The target is the NIF system FeS cluster assembly NifU N-terminal domain-containing protein from the Microgenomates group.

Target sequence: MSDLYQEIILNHAGNPRNFGTLTHSTHTLKEANASCGDMVEMQLLIKNGKVQDVKWRGVGCAISTASCSMVSELIKGKPVAFAKKLTEELLLKEMGMNAILPTREKCLLLPLRALQHLP

Starting nanobody, numbered sequentially rather than by an antibody scheme: EVQLVESGGGLVQPGGSLRLSCAASGFTYSIDTMAWYRQAPGKGRELVAGIFSNGSTVYADSVKGRFTISRDNAKNTLYLQMNSLRPEDTAVYYCAAKTPEYYGGLGYRHWGQGTLVTVSS

The two are predicted to dock like this:
């Protein structure tokens, strides 16, 4: 595992972006990983087909926390269609990773699974 | 002093129901999330259900449609209604609560001592 991968994960896990609640959200999305003990709530302000603002909160491991943090930054200001079509491959690229251990994949995918609930 | 006290566990036949309660006291901050976890003999602790302060709920796939989590914010009490119980639901059930991250951190998770649920004929 490269030093860059650890730095990106640790930075996002220790300084999660867009963490908290959103007072005027239009959509609330939620997911959990039972075996990892992770849970997430994402609150989105969607106007004119775009994710204008996002906040999230929850409980999770460093990988799930970092994933939620990065996904929240990636979708902010983007069309809803982009948010729904985010892939594991793109998220791994943003983390500086080529692959992830199968046992950690659920942690990585937690926010993406939550986004699949968008209409 | 922060305390989480679970109750309502016991022995029940398959297909039966139980209602677990968790009374939270001693918190100086609002409670952001509460959750039920369980640990079966010889296995790891797993999330059963969680609830956020705004009422949003999440469930493990294994309990969806059978279990209902709820909380009474006025009483700081967490509940788990367990219906259609199966032998694989046998476990010690733990209450957990997490404070908000308003003070520059991720908050603190607190655990109860657990209540035993046994599902056996």

All structures and binding outcomes described here were computed, and none was measured.

## Candidate 1: Asn54 and Ser56

The first candidate put histidine in place of Asn54 and arginine in place of Ser56 in the binder's CDR2. Both original residues hydrogen-bonded to Glu41, on a target strand.

Predicted engagement of the target waned sharply, and the starting nanobody remained the working design. No reliable bound arrangement emerged. Although arginine can pair with glutamate, the larger side chains may have fitted poorly where short polar ones had served. Neither mutation could be blamed alone.

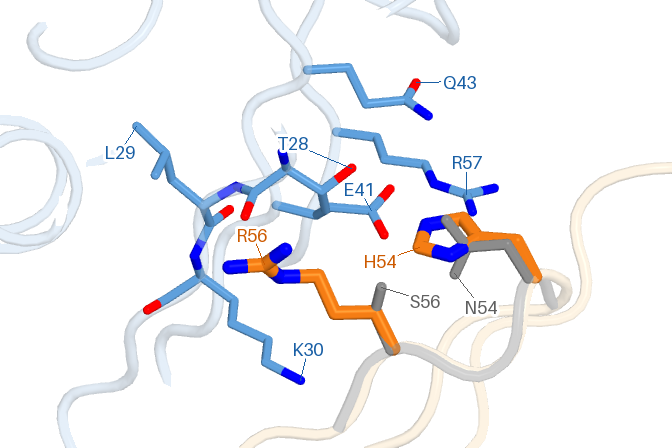
Histidine 54 and arginine 56 laid onto the earlier pose near target Lys30, Glu41 and Arg57, with old side chains gray, new ones orange and target residues blue. Here and below, any dashes link polar atoms that lie close in one sampled model; the description keeps to bonds found in a majority of the models.

## Candidate 2: Val58

Leucine went in place of Val58, a CDR2 residue that rested against target Lys30, Ala32 and Met39.

Of the two, the working design was the better predicted binder. Leucine kept those neighbours and added target Glu31, but the binder's Phe52 lost contact with target Val40. The longer side chain may have disturbed the packing next to it.

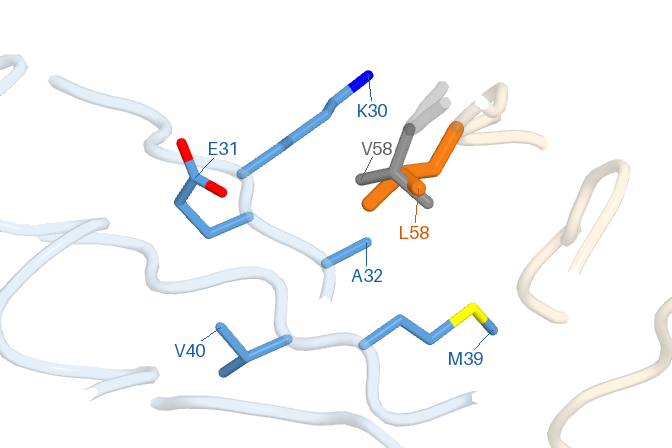
Leucine in place of Val58, with target Lys30, Glu31, Ala32, Met39 and Val40.

## Candidate 3: Gly50

This candidate carried tyrosine in place of Gly50 in CDR2, where the glycine only grazed target Met39.

Engineered into the working design, the mutation greatly loosened predicted binding, and the complex could not be modelled with confidence. Glycine has no side chain, so its sparse contact probably concealed a space too tight for an aromatic ring.

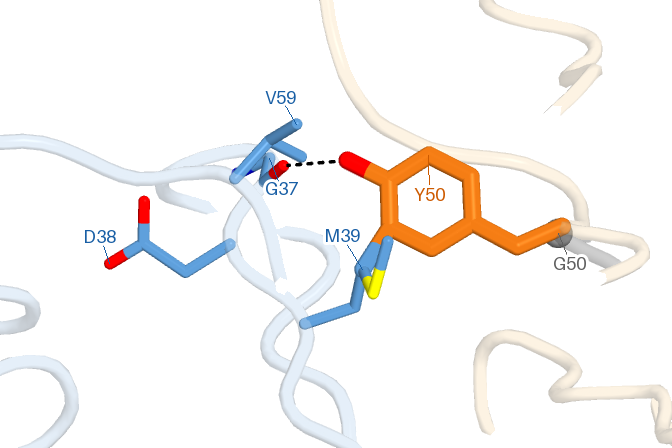
Tyrosine in place of Gly50, with target Gly37, Asp38, Met39 and Val59.

## Candidate 4: Phe52 and Val58

Histidine in place of Phe52 came together with glutamate in place of Val58. In CDR2, the phenylalanine had covered target Met39, Val40, Glu41, Arg57 and Gly58, while the valine met target Lys30, Ala32 and Met39.

The outcome for modelled engagement was a large loss, with no dependable structure to inspect. Both mutations brought polar groups to the nonpolar packing around target Met39, where burying them was likely costly, though their effects were not separated.

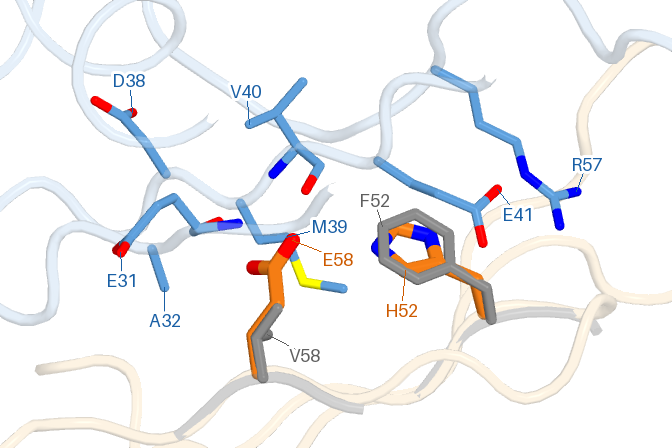
Histidine 52 and glutamate 58 laid onto the earlier pose, near target Ala32, Met39, Glu41 and Arg57.

## Candidate 5: Phe52

Leucine in place of Phe52 was the sole mutation, replacing the ring that lay across the target strands bearing Met39 and Arg57.

It severely weakened predicted binding and left the nanobody's placement uncertain. Hydrophobic character alone was apparently insufficient here, perhaps because a branched side chain cannot cover neighbouring strands as a broad, flat ring does.

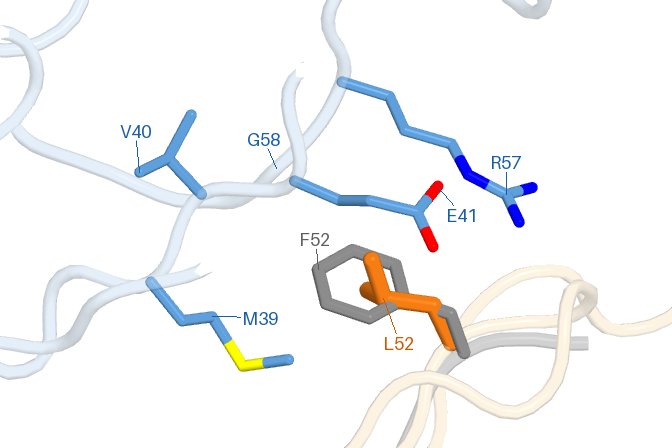
Leucine in place of Phe52, laid onto the earlier pose beside target Met39, Val40, Glu41, Arg57 and Gly58.

## Candidate 6: Leu106

In CDR3, tryptophan went in place of Leu106, which had only brushed Ala13 on a target helix.

With this mutation applied, binding was expected to persist about unchanged, and the working design kept leucine. The tryptophan lay against target Leu10 and Ala62, and the backbone of binder Gly105 gained a hydrogen bond to target Thr65. These additions brought no evident benefit, for reasons the contacts did not reveal.

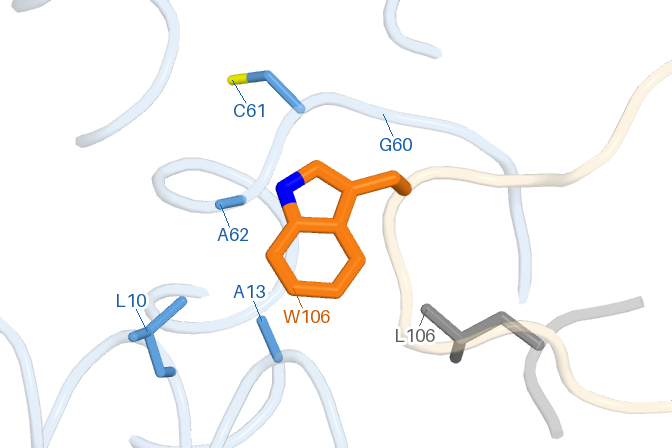
Tryptophan in place of Leu106 near target Leu10, Ala13 and Ala62, with the old binder laid onto the new pose.

## Candidate 7: Phe52

Methionine was tried in place of Phe52, the CDR2 residue spanning target Met39 to Glu41 along with Arg57 and Gly58.

Computed engagement by this variant fell steeply, and no trustworthy pose was found. Methionine is more flexible than leucine yet also failed to stand in for phenylalanine, which supported the inference that the ring's shape mattered.

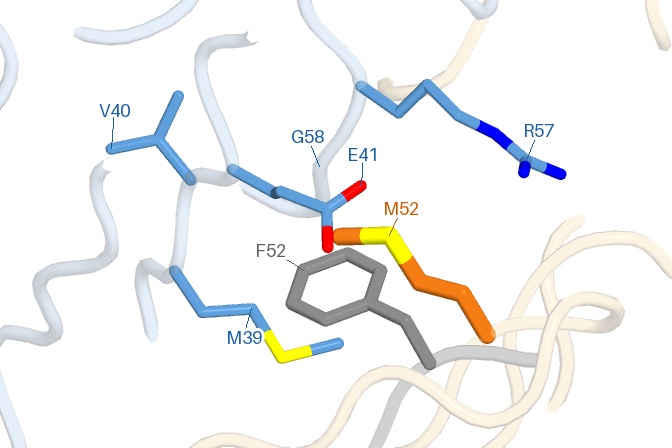
Methionine in place of Phe52, with target Met39, Val40, Glu41, Arg57 and Gly58.

## Candidate 8: Asp32

This candidate had lysine in place of Asp32, the CDR1 residue that formed a salt bridge with target Arg57.

Between the variant and the working design, the latter was by far the better predicted binder. The variant's contacts could not be assigned reliably. Reversing the charge probably turned an attraction to the arginine into repulsion.

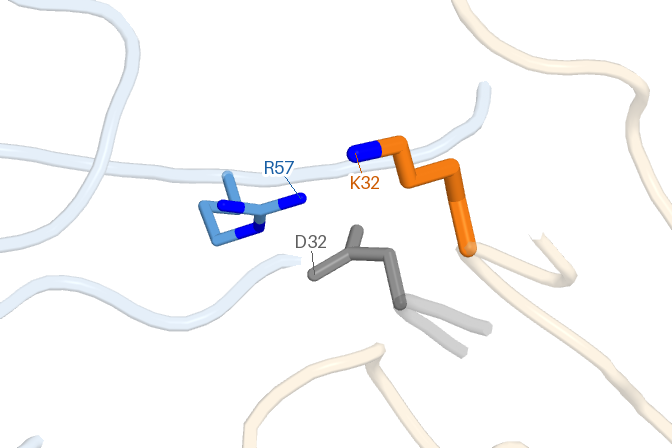
Lysine in place of Asp32, with target Arg57.

## Candidate 9: Phe52 and Val58

Leucine in place of Phe52 was combined with tryptophan in place of Val58. The original CDR2 residues both touched target Met39, with the phenylalanine extending to target Arg57 and the valine to target Lys30.

Built into the working design, the pair loosened modelled binding drastically and gave no convincing complex. Leucine alone had already caused a large loss, so the result showed only that a nearby tryptophan did not rescue it.

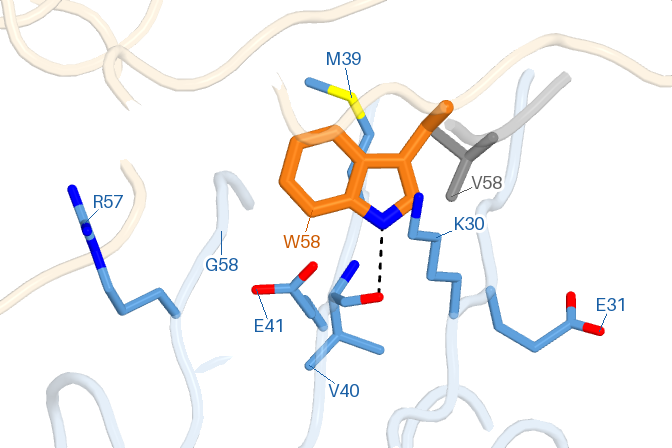
Tryptophan in place of Val58, with target Lys30, Glu31, Met39 and Glu41.

## Candidate 10: Arg109

Tryptophan went in place of Arg109, a CDR3 residue that leaned on target Val59.

The result for predicted engagement was a loss. Tryptophan retained Val59 and reached target Met39, but binder Thr33 lost its own contact with that methionine, and framework Leu47 no longer packed against target Ala34. The bulky ring seemed to win its contact at the expense of existing ones.

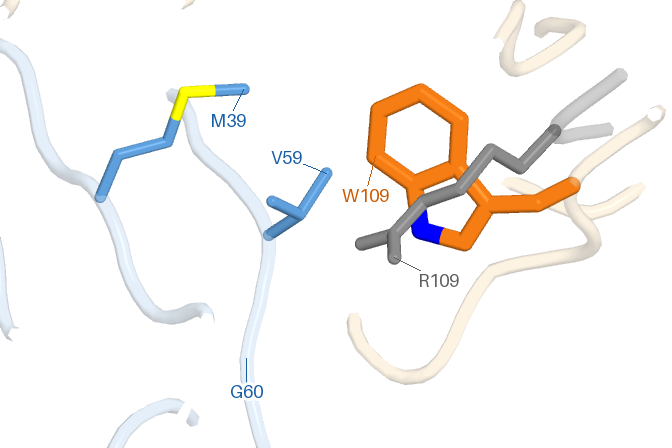
Tryptophan in place of Arg109, with target Met39, Val59 and Gly60.

## Candidate 11: Ser56 and Thr57

CDR2 received asparagine in place of Ser56 and alanine in place of Thr57. The serine had hydrogen-bonded to target Glu41, and the threonine's backbone to target Lys30.

The mutations improved predicted binding, and both entered the working design. Asn56 bonded to both Glu41 and Lys30, while Ala57 preserved the backbone bond, which did not need threonine's side chain. In CDR3, Tyr108 took over from Lys98 against target Val59. An amide can donate to a carboxylate and accept from a lysine, which may have helped, but neither mutation was tested alone.

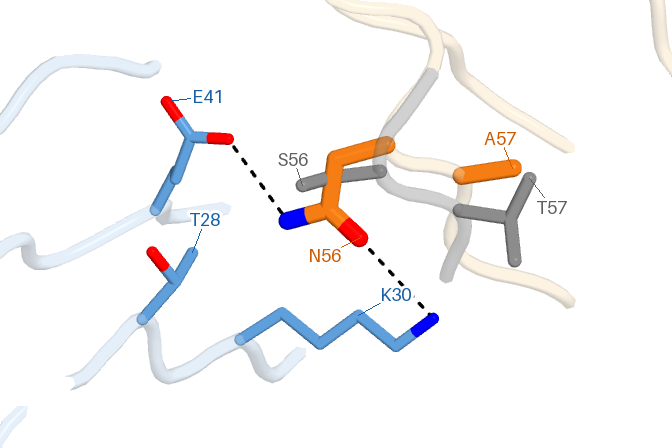
Asparagine in place of Ser56 and alanine in place of Thr57, with target Thr28, Lys30 and Glu41.

## Candidate 12: Thr33

Isoleucine was put in place of Thr33 in CDR1, which sat against target Met39.

With this mutation, the hold on the target was expected to strengthen, and it was carried forward. Ile33 kept Met39 and extended to target Gly58 and Val59. Meanwhile, binder Phe52 gave up Gly58, and binder Asn56 lost its bond to target Lys30. Isoleucine branches like threonine but is larger and wholly nonpolar, which likely suited this hydrophobic patch.

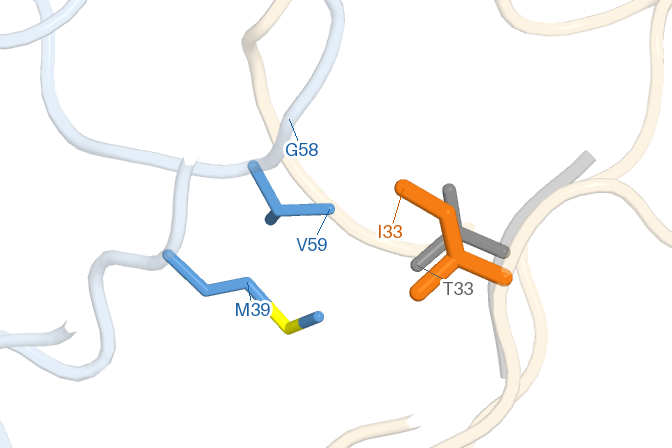
Isoleucine in place of Thr33, with target Met39, Gly58 and Val59.

## Candidate 13: Gly107

This candidate carried lysine in place of Gly107, a CDR3 residue in marginal contact with target Val59 and Gly60.

Modelled engagement stayed much the same, and the mutation was not kept. The lysine found no lasting partner and may have faced solvent. Elsewhere in the loop, Tyr102 bonded to the backbone of target Ala13 and touched target Pro16, while binder Leu106 met target Phe19, all without a net gain.

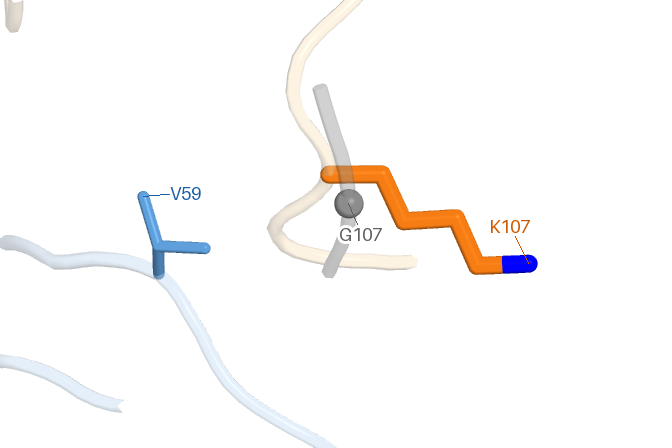
Lysine in place of Gly107, with target Val59.

## Candidate 14: Gly50

Tyrosine in place of Gly50 was tried again, now alongside Ile33, Asn56 and Ala57. The glycine still made only glancing contact with target Met39.

Of the two designs, the working design was predicted to bind far better. The variant again lacked a credible pose, suggesting that the intervening mutations had opened no room for a ring.

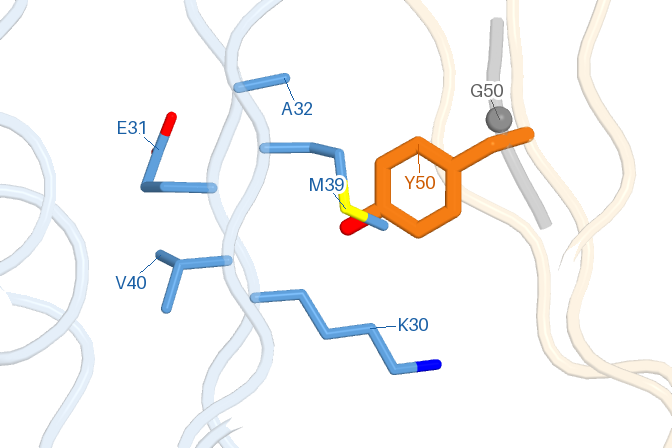
Tyrosine in place of Gly50, with target Lys30, Glu31, Ala32, Met39 and Val40.

## Candidate 15: Ser53

Tryptophan went in place of Ser53, a CDR2 residue hydrogen-bonded to target Arg57.

Introduced into the working design, it loosened predicted binding and was dropped. The tryptophan only skimmed Arg57, and the hydrogen bond was gone. Aromatic rings can stack on arginine, but the geometry here appeared to favor a small hydroxyl.

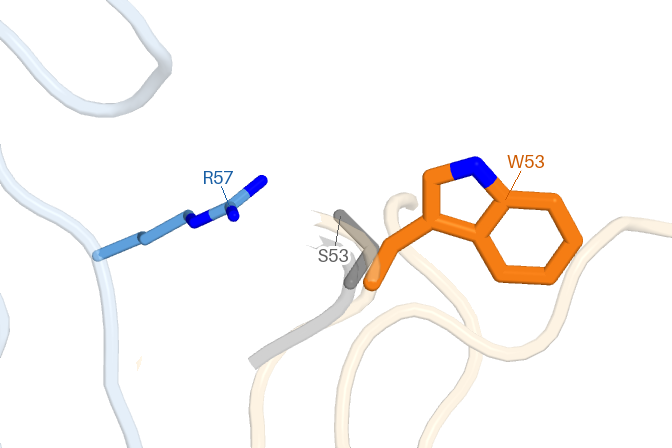
Tryptophan in place of Ser53, with target Arg57.

## Candidate 16: Gly105 and Tyr108

CDR3 received asparagine in place of Gly105 and glutamate in place of Tyr108. The glycine had shared a backbone-to-backbone hydrogen bond with target Gly60, and the tyrosine had rested on target Val59.

The outcome for computed engagement was essentially no change, and neither mutation was adopted. Neither new residue held a consistent target contact, and binder Ile33 lost Val59. However, binder Asn56 regained its bond to target Lys30, and binder Glu101 and Leu106 met target Phe19 and Pro16, respectively. The gains may have offset the losses, or these loop contacts may have mattered little.

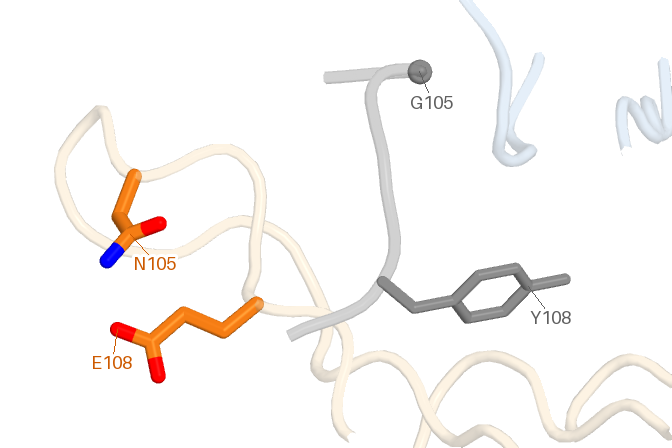
Asparagine 105 and glutamate 108, with the old binder laid onto the new pose and no target residue close enough to draw.

## The resulting design

The best design overall was candidate 12, with isoleucine in place of Thr33, asparagine in place of Ser56 and alanine in place of Thr57. It was predicted to bind far better than the starting nanobody, and its interface was modelled with confidence.

Final sequence: EVQLVESGGGLVQPGGSLRLSCAASGFTYSIDIMAWYRQAPGKGRELVAGIFSNGNAVYADSVKGRFTISRDNAKNTLYLQMNSLRPEDTAVYYCAAKTPEYYGGLGYRHWGQGTLVTVSS

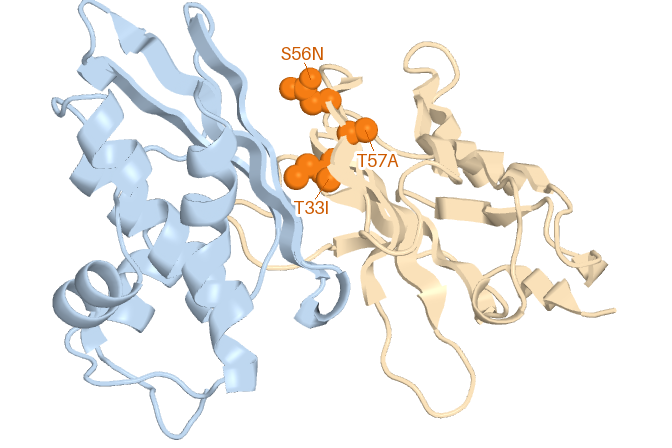
The final complex, with the target pale blue, the binder pale orange and the mutated Ile33, Asn56 and Ala57 side chains as orange spheres.

## What the predictions favored

The predictions favored closely fitted nonpolar packing around target Met39. On the binder, that meant phenylalanine at 52, isoleucine at 33, valine rather than leucine at 58, and glycine rather than tyrosine at 50. Framework Tyr37 and Leu47 hydrogen-bonded to the target backbone at Gly37 and Ala34, respectively, but were never varied.

Around this core, short polar side chains were preferred. Binder Asp32 supplied a negative charge and Ser53 a hydrogen bond for target Arg57. Binder Asn54 bonded to both that arginine and target Glu41, which binder Asn56 also engaged. Binder position 57 reached target Lys30 through its backbone, so alanine sufficed.

CDR3 positions 105 to 108 tolerated the mutations tried, but their new contacts brought no predicted gain. The changes to avoid on the binder were a positive charge at 32, loss of the phenyl ring at 52, bulky aromatics at 50, 53 or 109, and the pairing of histidine at 54 with arginine at 56.